The starting design is a helical minibinder of 93 residues, modelled with its fourth and fifth helices lying across the strands and neighbouring loops of its target, the molybdopterin synthase sulfur carrier subunit from Coemansia. Every structure and outcome described here is computed, and none has been tested by experiment.

Target sequence: MVKVLYFAAARDYAGKEFDEVKLDKAAVGDKEPVLSSLLSHVEKLHAGVARILPTSLIAVNGEYCLDEHSAVVLRDSDEVAIIPPVSGG

Starting design: SAAERYARIIRANEGRAGSAGSFKGFARAVAEDLNLSPGEVEELERAGNLYPLLPPEDVRIAWQIMTVVLSEPSQENRRRLLRIEINAIRKLA

Computed backbone of the complex, before any changes:
């Protein structure tokens, strides 16, 4: 299972603070579970989150992700944080 | 609430958003709110010293994380996001 954490507007759109997602949902085609496939699954789970993902920052296990999402291999018990911009001010 | 208070502070500093002064002020407020340990305060201070060295595009990344830290209602989530913030600045610097 990978834990997907929703903050700010992402939590509002998901209607929950997190989802637990089986690794096989991130393993499409090559069967290697990767961040890009996980995020695609999250887009299917929550249409509202899908709309803000392009402007969101992603952290994996507490580390801001600089890498191409298709190059980030996920493992069981990984945590993926979705950190969208906060509007207003 | 703490989140509403932080939102007002963000609005009051909007013209200075992302500046080194704004970052240090918000970091200090968060450190006090979360009762950080001396070691945690030291890590946050080091991040604050690295922040002005970031190029503008990386400042926007660090600022986006800080604004989420400031708007989160739970102390547990603010602490978790603050850890991500410190790690991000260290990685980007």
């Amino acid at each position: 299972m990978v834990k997907v954490l929703y903050f700010a507007a992402a939590r509002d759109y998901a209607g929950k603070e997190f989802d637990e997602v089986k690794l096989d949902k991130a393993a499409v085609g090559d069967k290697e579970p990767v961040l890009s496939s996980l995020l695609s699954h999250v887009e299917k789970l929550h249409a509202g989150v899908a709309r803000i993902l392009p402007t969101s920052l992603i952290a994996v296990n507490g580390e801001y992700c600089l890498d191409e999402h298709s190059a980030v291999v996920l493992r069981d018990s990984d945590e993926v944080a979705i950190i969208p911009p906060v509007s207003g001010g | 609430s703490a989140a509403e208070r932080y939102a007002r502070i963000i609005r009051a500093n909007e013209g200075r958003a992302g500046s080194a002064g704004s970052f240090k002020g918000f970091a200090r407020a968060v450190a006090e709110d979360l009762n950080l340990s001396p070691g945690e305060v030291e890590e946050l201070e080091r991040a604050g010293n690295l922040y002005p060295l970031l190029p503008p595009e990386d400042v926007r990344i660090a600022w986006q994380i800080m604004t989420v830290v400031l708007s989160e209602p739970s102390q547990e989530n603010r602490r978790r996001l603050l850890r991500i913030e410190i790690n991000a600045i260290r990685k980007l610097a």

From binder helix 4, I61, I65 and V68 cover a hydrophobic target surface that includes L57 and I83, while Q64 hydrogen-bonds to the backbone of target T55 and I83. Binder E72, in the following loop, forms a salt bridge with target R11. From helix 5, L81 and I84 also meet target I83, and N87, A88 and K91 follow the target loop from G62 to L66. Each trial makes swaps in the best binder so far, called the template.

The first trial, I61M/R83G, gives a much poorer predicted binder. In helix 4, M61 keeps the isoleucine's contacts with target L57 and Y64 and reaches L66, while glycine in helix 5 removes a faint contact with target G62. The pose shifts, and binder I65 leaves target L57. The longer methionine may displace the binder, or glycine may loosen its helix.

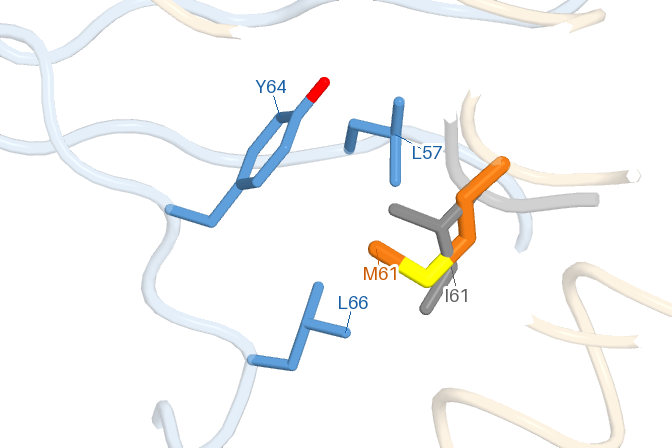
I61M beside target L57, Y64 and L66, with the old side chain in gray, the new one in orange and target residues in blue. Only one of the repeated predictions is pictured each time, with dashes for its possible hydrogen bonds; a bond that most other predictions lack is treated as absent in the text.

A17P/S19E/G25D/V69L brings a predicted gain and becomes the template. None of these positions, in a loop and helices 2 and 4, holds a steady contact with the target before or after. Binder V68 now meets target F7, and E72 loses its hydrogen bond to the backbone of target A8. The benefit may be indirect, perhaps from proline stiffening the loop.

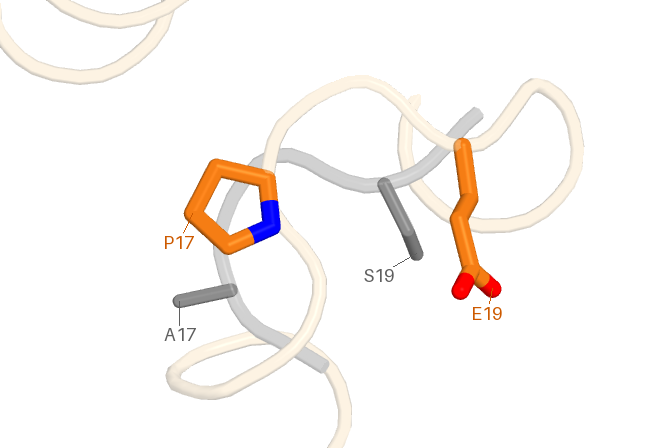
A17P and S19E, with no target residue close enough to be drawn.

With L81Q/A88R, the predicted loss is large, and the binder can no longer be placed reliably. Both positions are in helix 5, where L81 lay against target F7 and I83, and A88 against target Y64. A polar amide probably suits that hydrophobic patch badly, and arginine may not fit where alanine did.

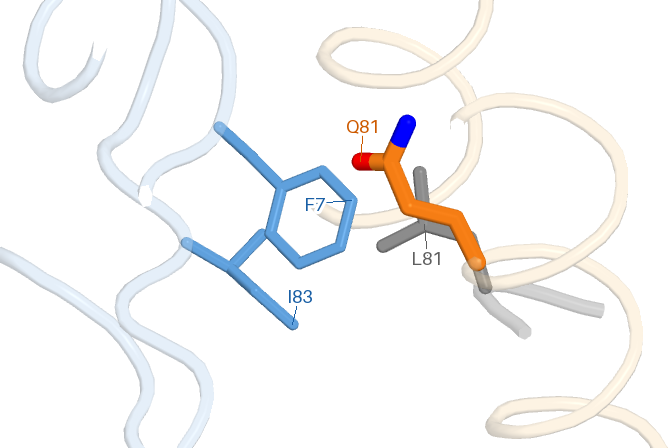
L81Q with target F7 and I83.

Q64R/N87L is a poorer predicted binder. Arginine preserves the backbone hydrogen bonds to target T55 and I83 but gives up packing against L57 and P84. Leucine cannot replace the asparagine's hydrogen bonds to target G62 and E63, and only grazes them. Either change could account for the loss.

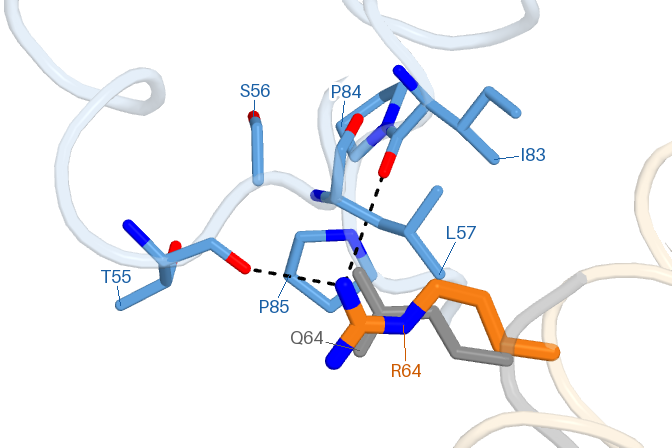
Q64R among target T55, L57, I83, P84 and P85.

Q64K/I65L also produces a predicted loss. Lysine makes neither of the glutamine's backbone hydrogen bonds and merely brushes target L57. L65 keeps target L57 and adds I83, but binder V68 slips off target F7. An amide can both donate and accept hydrogen bonds, which may suit this exposed backbone better than a donor alone.

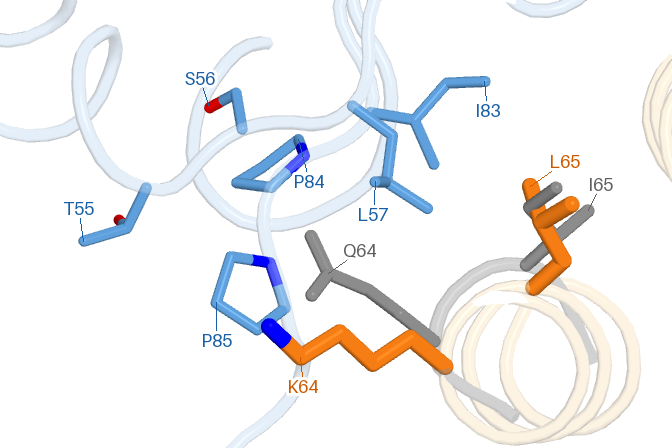
Q64K and I65L near target T55, L57 and I83.

The trial of Q64Y/V68F ends in a large predicted loss, with no dependable model of the complex. Glutamine had fitted beside target L57, P84 and P85, and valine among target F7, I83 and V86. Aromatic rings on successive turns of helix 4 may be too bulky for this close approach.

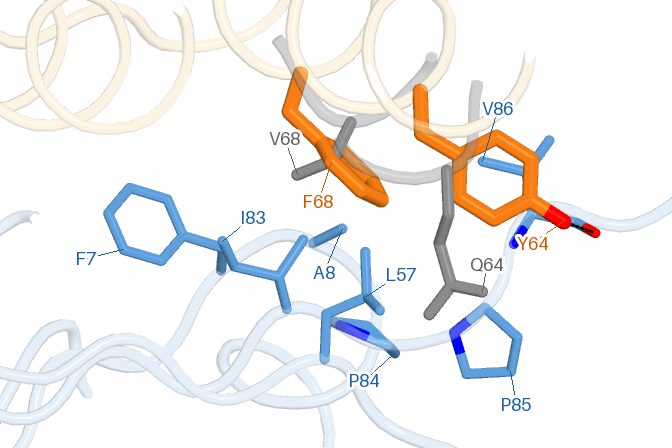
Q64Y and V68F with target F7, L57, I83, P85 and V86.

I61V/L92K makes a poorer predicted binder. Valine retains target L57 and Y64, and K92, at the end of helix 5, rests on target Y64, which leucine had only skimmed. Nearby, binder K91 trades its hydrogen bond to the backbone of target Y64 for a salt bridge with E63, and binder N87 loses its hydrogen bond to E63. This rearrangement may outweigh a new hydrogen bond from binder D58 to target Y64.

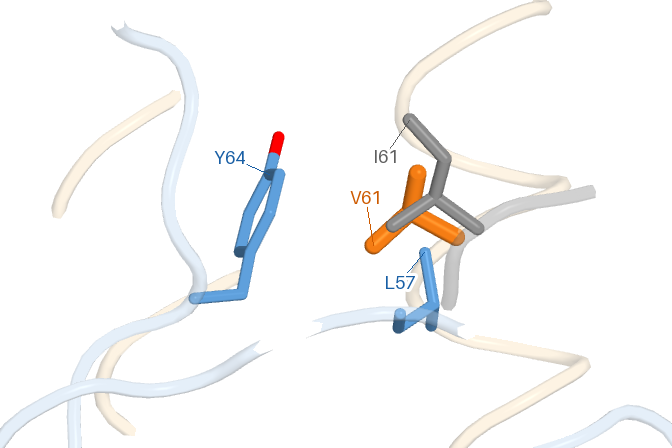
I61V beside target L57 and Y64.

For I61A/I65V/S71Q/N77K, the result is a much poorer predicted binder. A61 still touches target L57 and Y64, V65 moves from target L57 to Y64 and I83, and Q71 settles against target V86. K77 stays on target F7 and gains a hydrogen bond to the Y6 backbone and a salt bridge with E17, but approaches the like-charged R11. Binder Q64 and N87 lose their hydrogen bonds to target T55 and E63 respectively, so the new contacts seem to come at the expense of established ones.

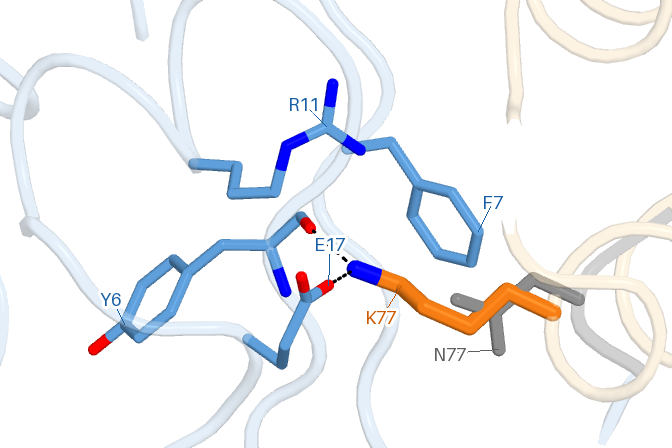
N77K with target Y6, F7, R11 and E17.

Q64I/E72L leads to a large predicted loss and leaves the binder's position uncertain. Hydrophobic side chains can supply neither the hydrogen bonds of Q64 to the target backbone nor the salt bridge of E72 to target R11, so the pair plausibly removes anchors at both ends of this stretch.

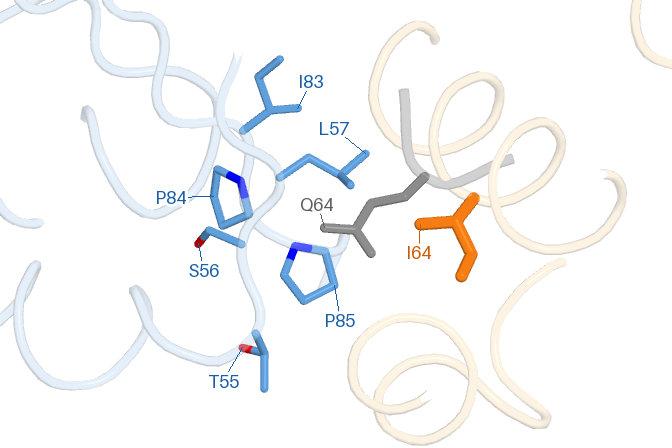
Q64I among target T55, L57, I83, P84 and P85.

Q64W/I84S is a far poorer predicted binder. Tryptophan spreads over target S56, L57, P84 and P85, and hydrogen-bonds to the backbone of P84 in place of T55 and I83. In helix 5, serine keeps target G62 and picks up Y64 but loses A59 and I83. The ring's broad contact may be too little to repay the lost hydrogen bonds and hydrophobic cover.

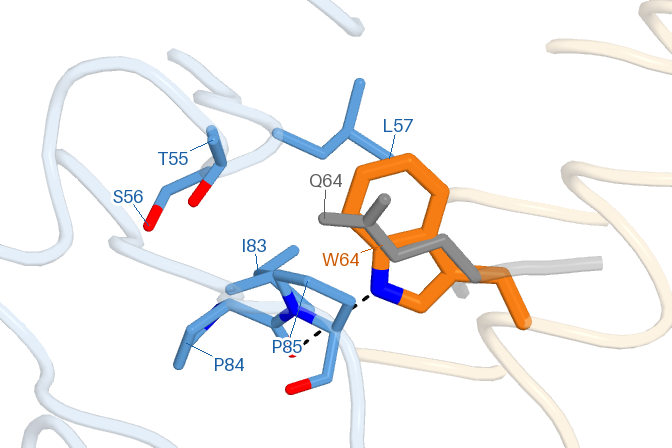
Q64W with target T55, S56, L57, I83, P84 and P85.

A2I/I61V yields a better predicted binder and is adopted as the template. Position 2, in helix 1, stays clear of the target, and V61 meets target L57 and Y64 just as isoleucine did. The contacts do not explain the gain. Since I61V also appeared in a loss alongside L92K, its companion swap appears to matter.

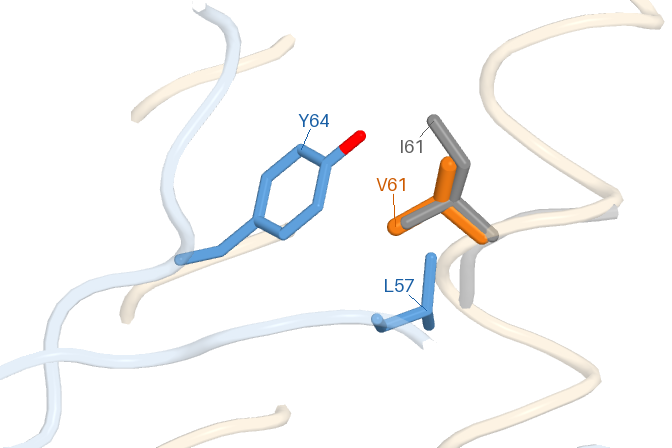
I61V against target L57 and Y64.

A predicted gain follows from L70M/E76A, and both swaps enter the template. Neither position, in helices 4 and 5 respectively, has a lasting target contact in either design. Binder L92 now rests on target L66, while binder R80 loses target L5 and its salt bridge to E79. Alanine may stabilise helix 5, though the contacts offer no clear cause.

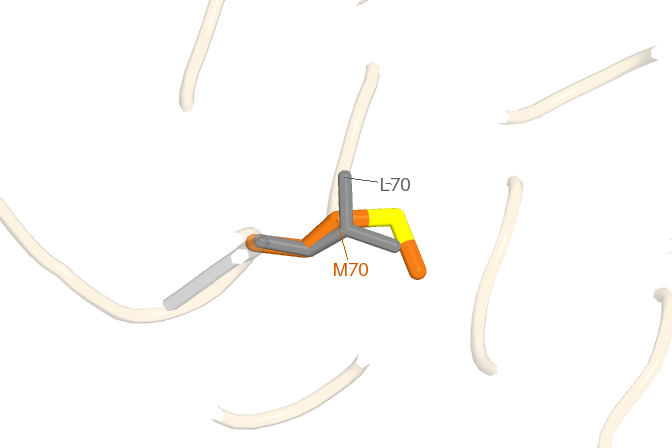
L70M, with no target residue near enough to be shown.

P73Q/K91R results in a predicted loss. Arginine reproduces the lysine's hydrogen bond to the backbone of target Y64 and its packing on L66, while Q73 loses the proline's light touch on target R11. Binder E72 gains target F7, and L92 leaves L66. Removing proline may relax the loop between the binding helices.

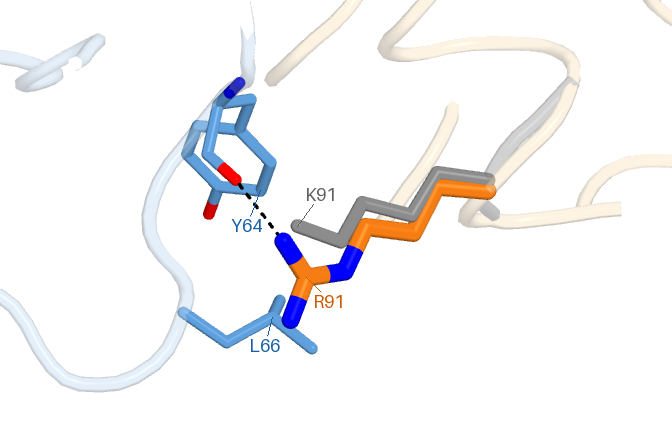
K91R beside target Y64 and L66.

I65L/V68H/P73S/I84V causes a large predicted loss. L65 again adds target I83, and S73 has no steady contact. Histidine gains a hydrogen bond to the backbone of target P84 but abandons F7, and the shorter V84 no longer reaches target I83. Binder Q64 also loses its bond to target T55. Thinner hydrophobic packing is a plausible cause.

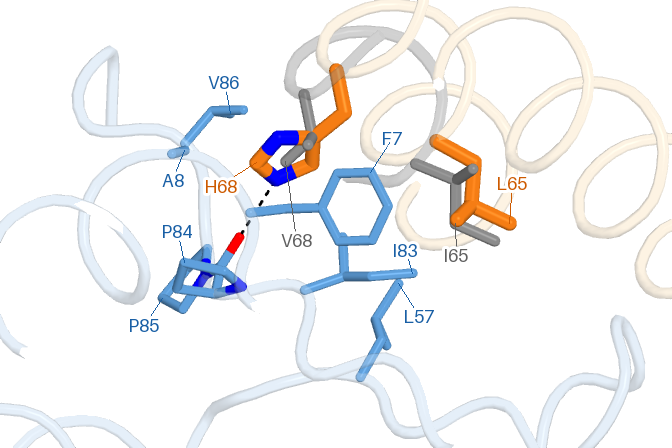
V68H and I65L with target F7, L57, I83, P84 and V86.

I65Y/E72H gives a much poorer predicted binder, for which no trustworthy placement emerges. Tyrosine may crowd the site where isoleucine met target L57, and histidine, usually neutral, is an unlikely substitute for glutamate opposite target R11.

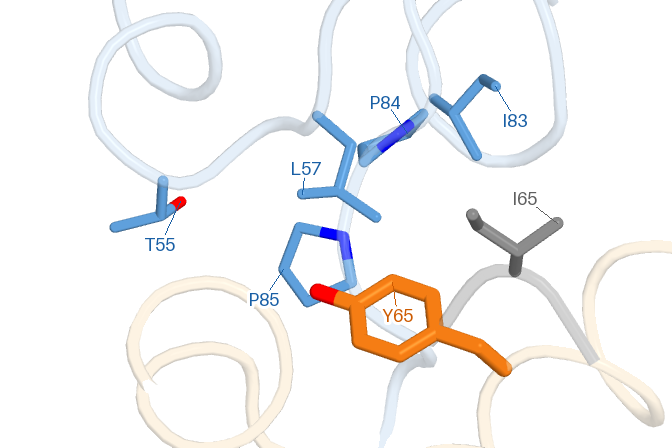
I65Y near target T55, L57, I83, P84 and P85.

With L81Y/A88L, there is a large predicted loss. Y81 still contacts target F7 and I83, and L88 still contacts target Y64. However, binder Q64 loses target T55 and P84, and V68 loses F7. This suggests that extra bulk on helix 5 disturbs the seating of helix 4.

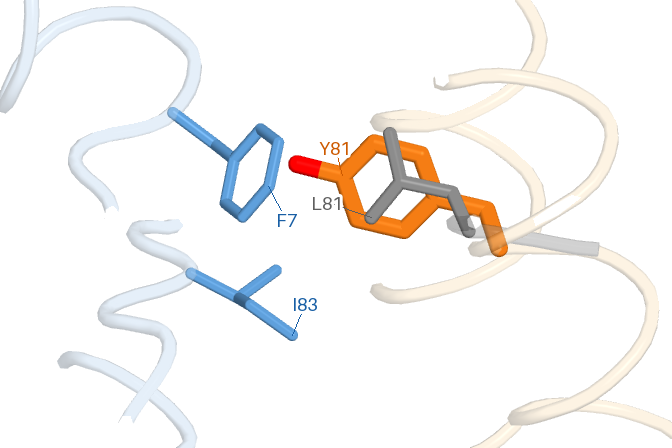
L81Y against target F7 and I83.

The best design overall carries A2I/A17P/S19E/G25D/I61V/V69L/L70M/E76A. It is a far better predicted binder than the start, with a confidently modelled interface.

Final design: SIAERYARIIRANEGRPGEAGSFKDFARAVAEDLNLSPGEVEELERAGNLYPLLPPEDVRVAWQIMTVLMSEPSQANRRRLLRIEINAIRKLA

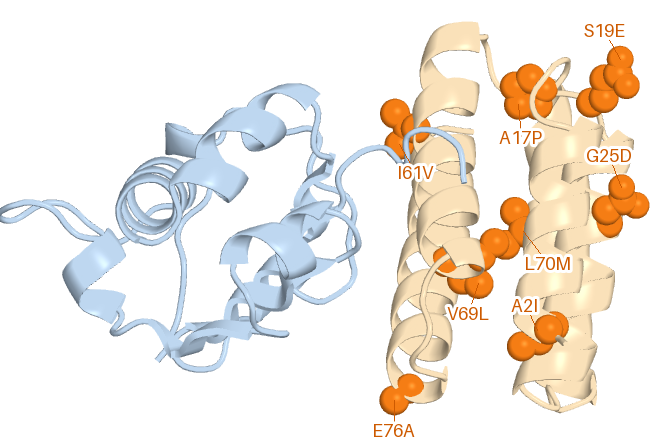
The final complex, with the target in pale blue, the binder in pale orange and side chains that differ from the start as orange spheres.

Only I61V among the retained swaps touches the target, and because swaps always came in groups, individual preferences remain inferences. The predictions favor aliphatic side chains of closely matched size over the target's hydrophobic surface: binder V61 or I61 and I65 on L57, V68 and L81 on F7 and I83, and I84 on A59 and I83, with a small A88 against target Y64. Around this core they favor binder Q64 on the backbone of target T55 and I83, an acidic E72 facing target R11, and N87 and K91 hydrogen-bonding along the target loop from G62 to Y64. They disfavor designs that add aromatic bulk at binder positions 64, 65, 68 or 81, put polar groups into the hydrophobic core, or replace Q64, E72 or P73. The predicted gains come from preserving this interface while varying residues away from it.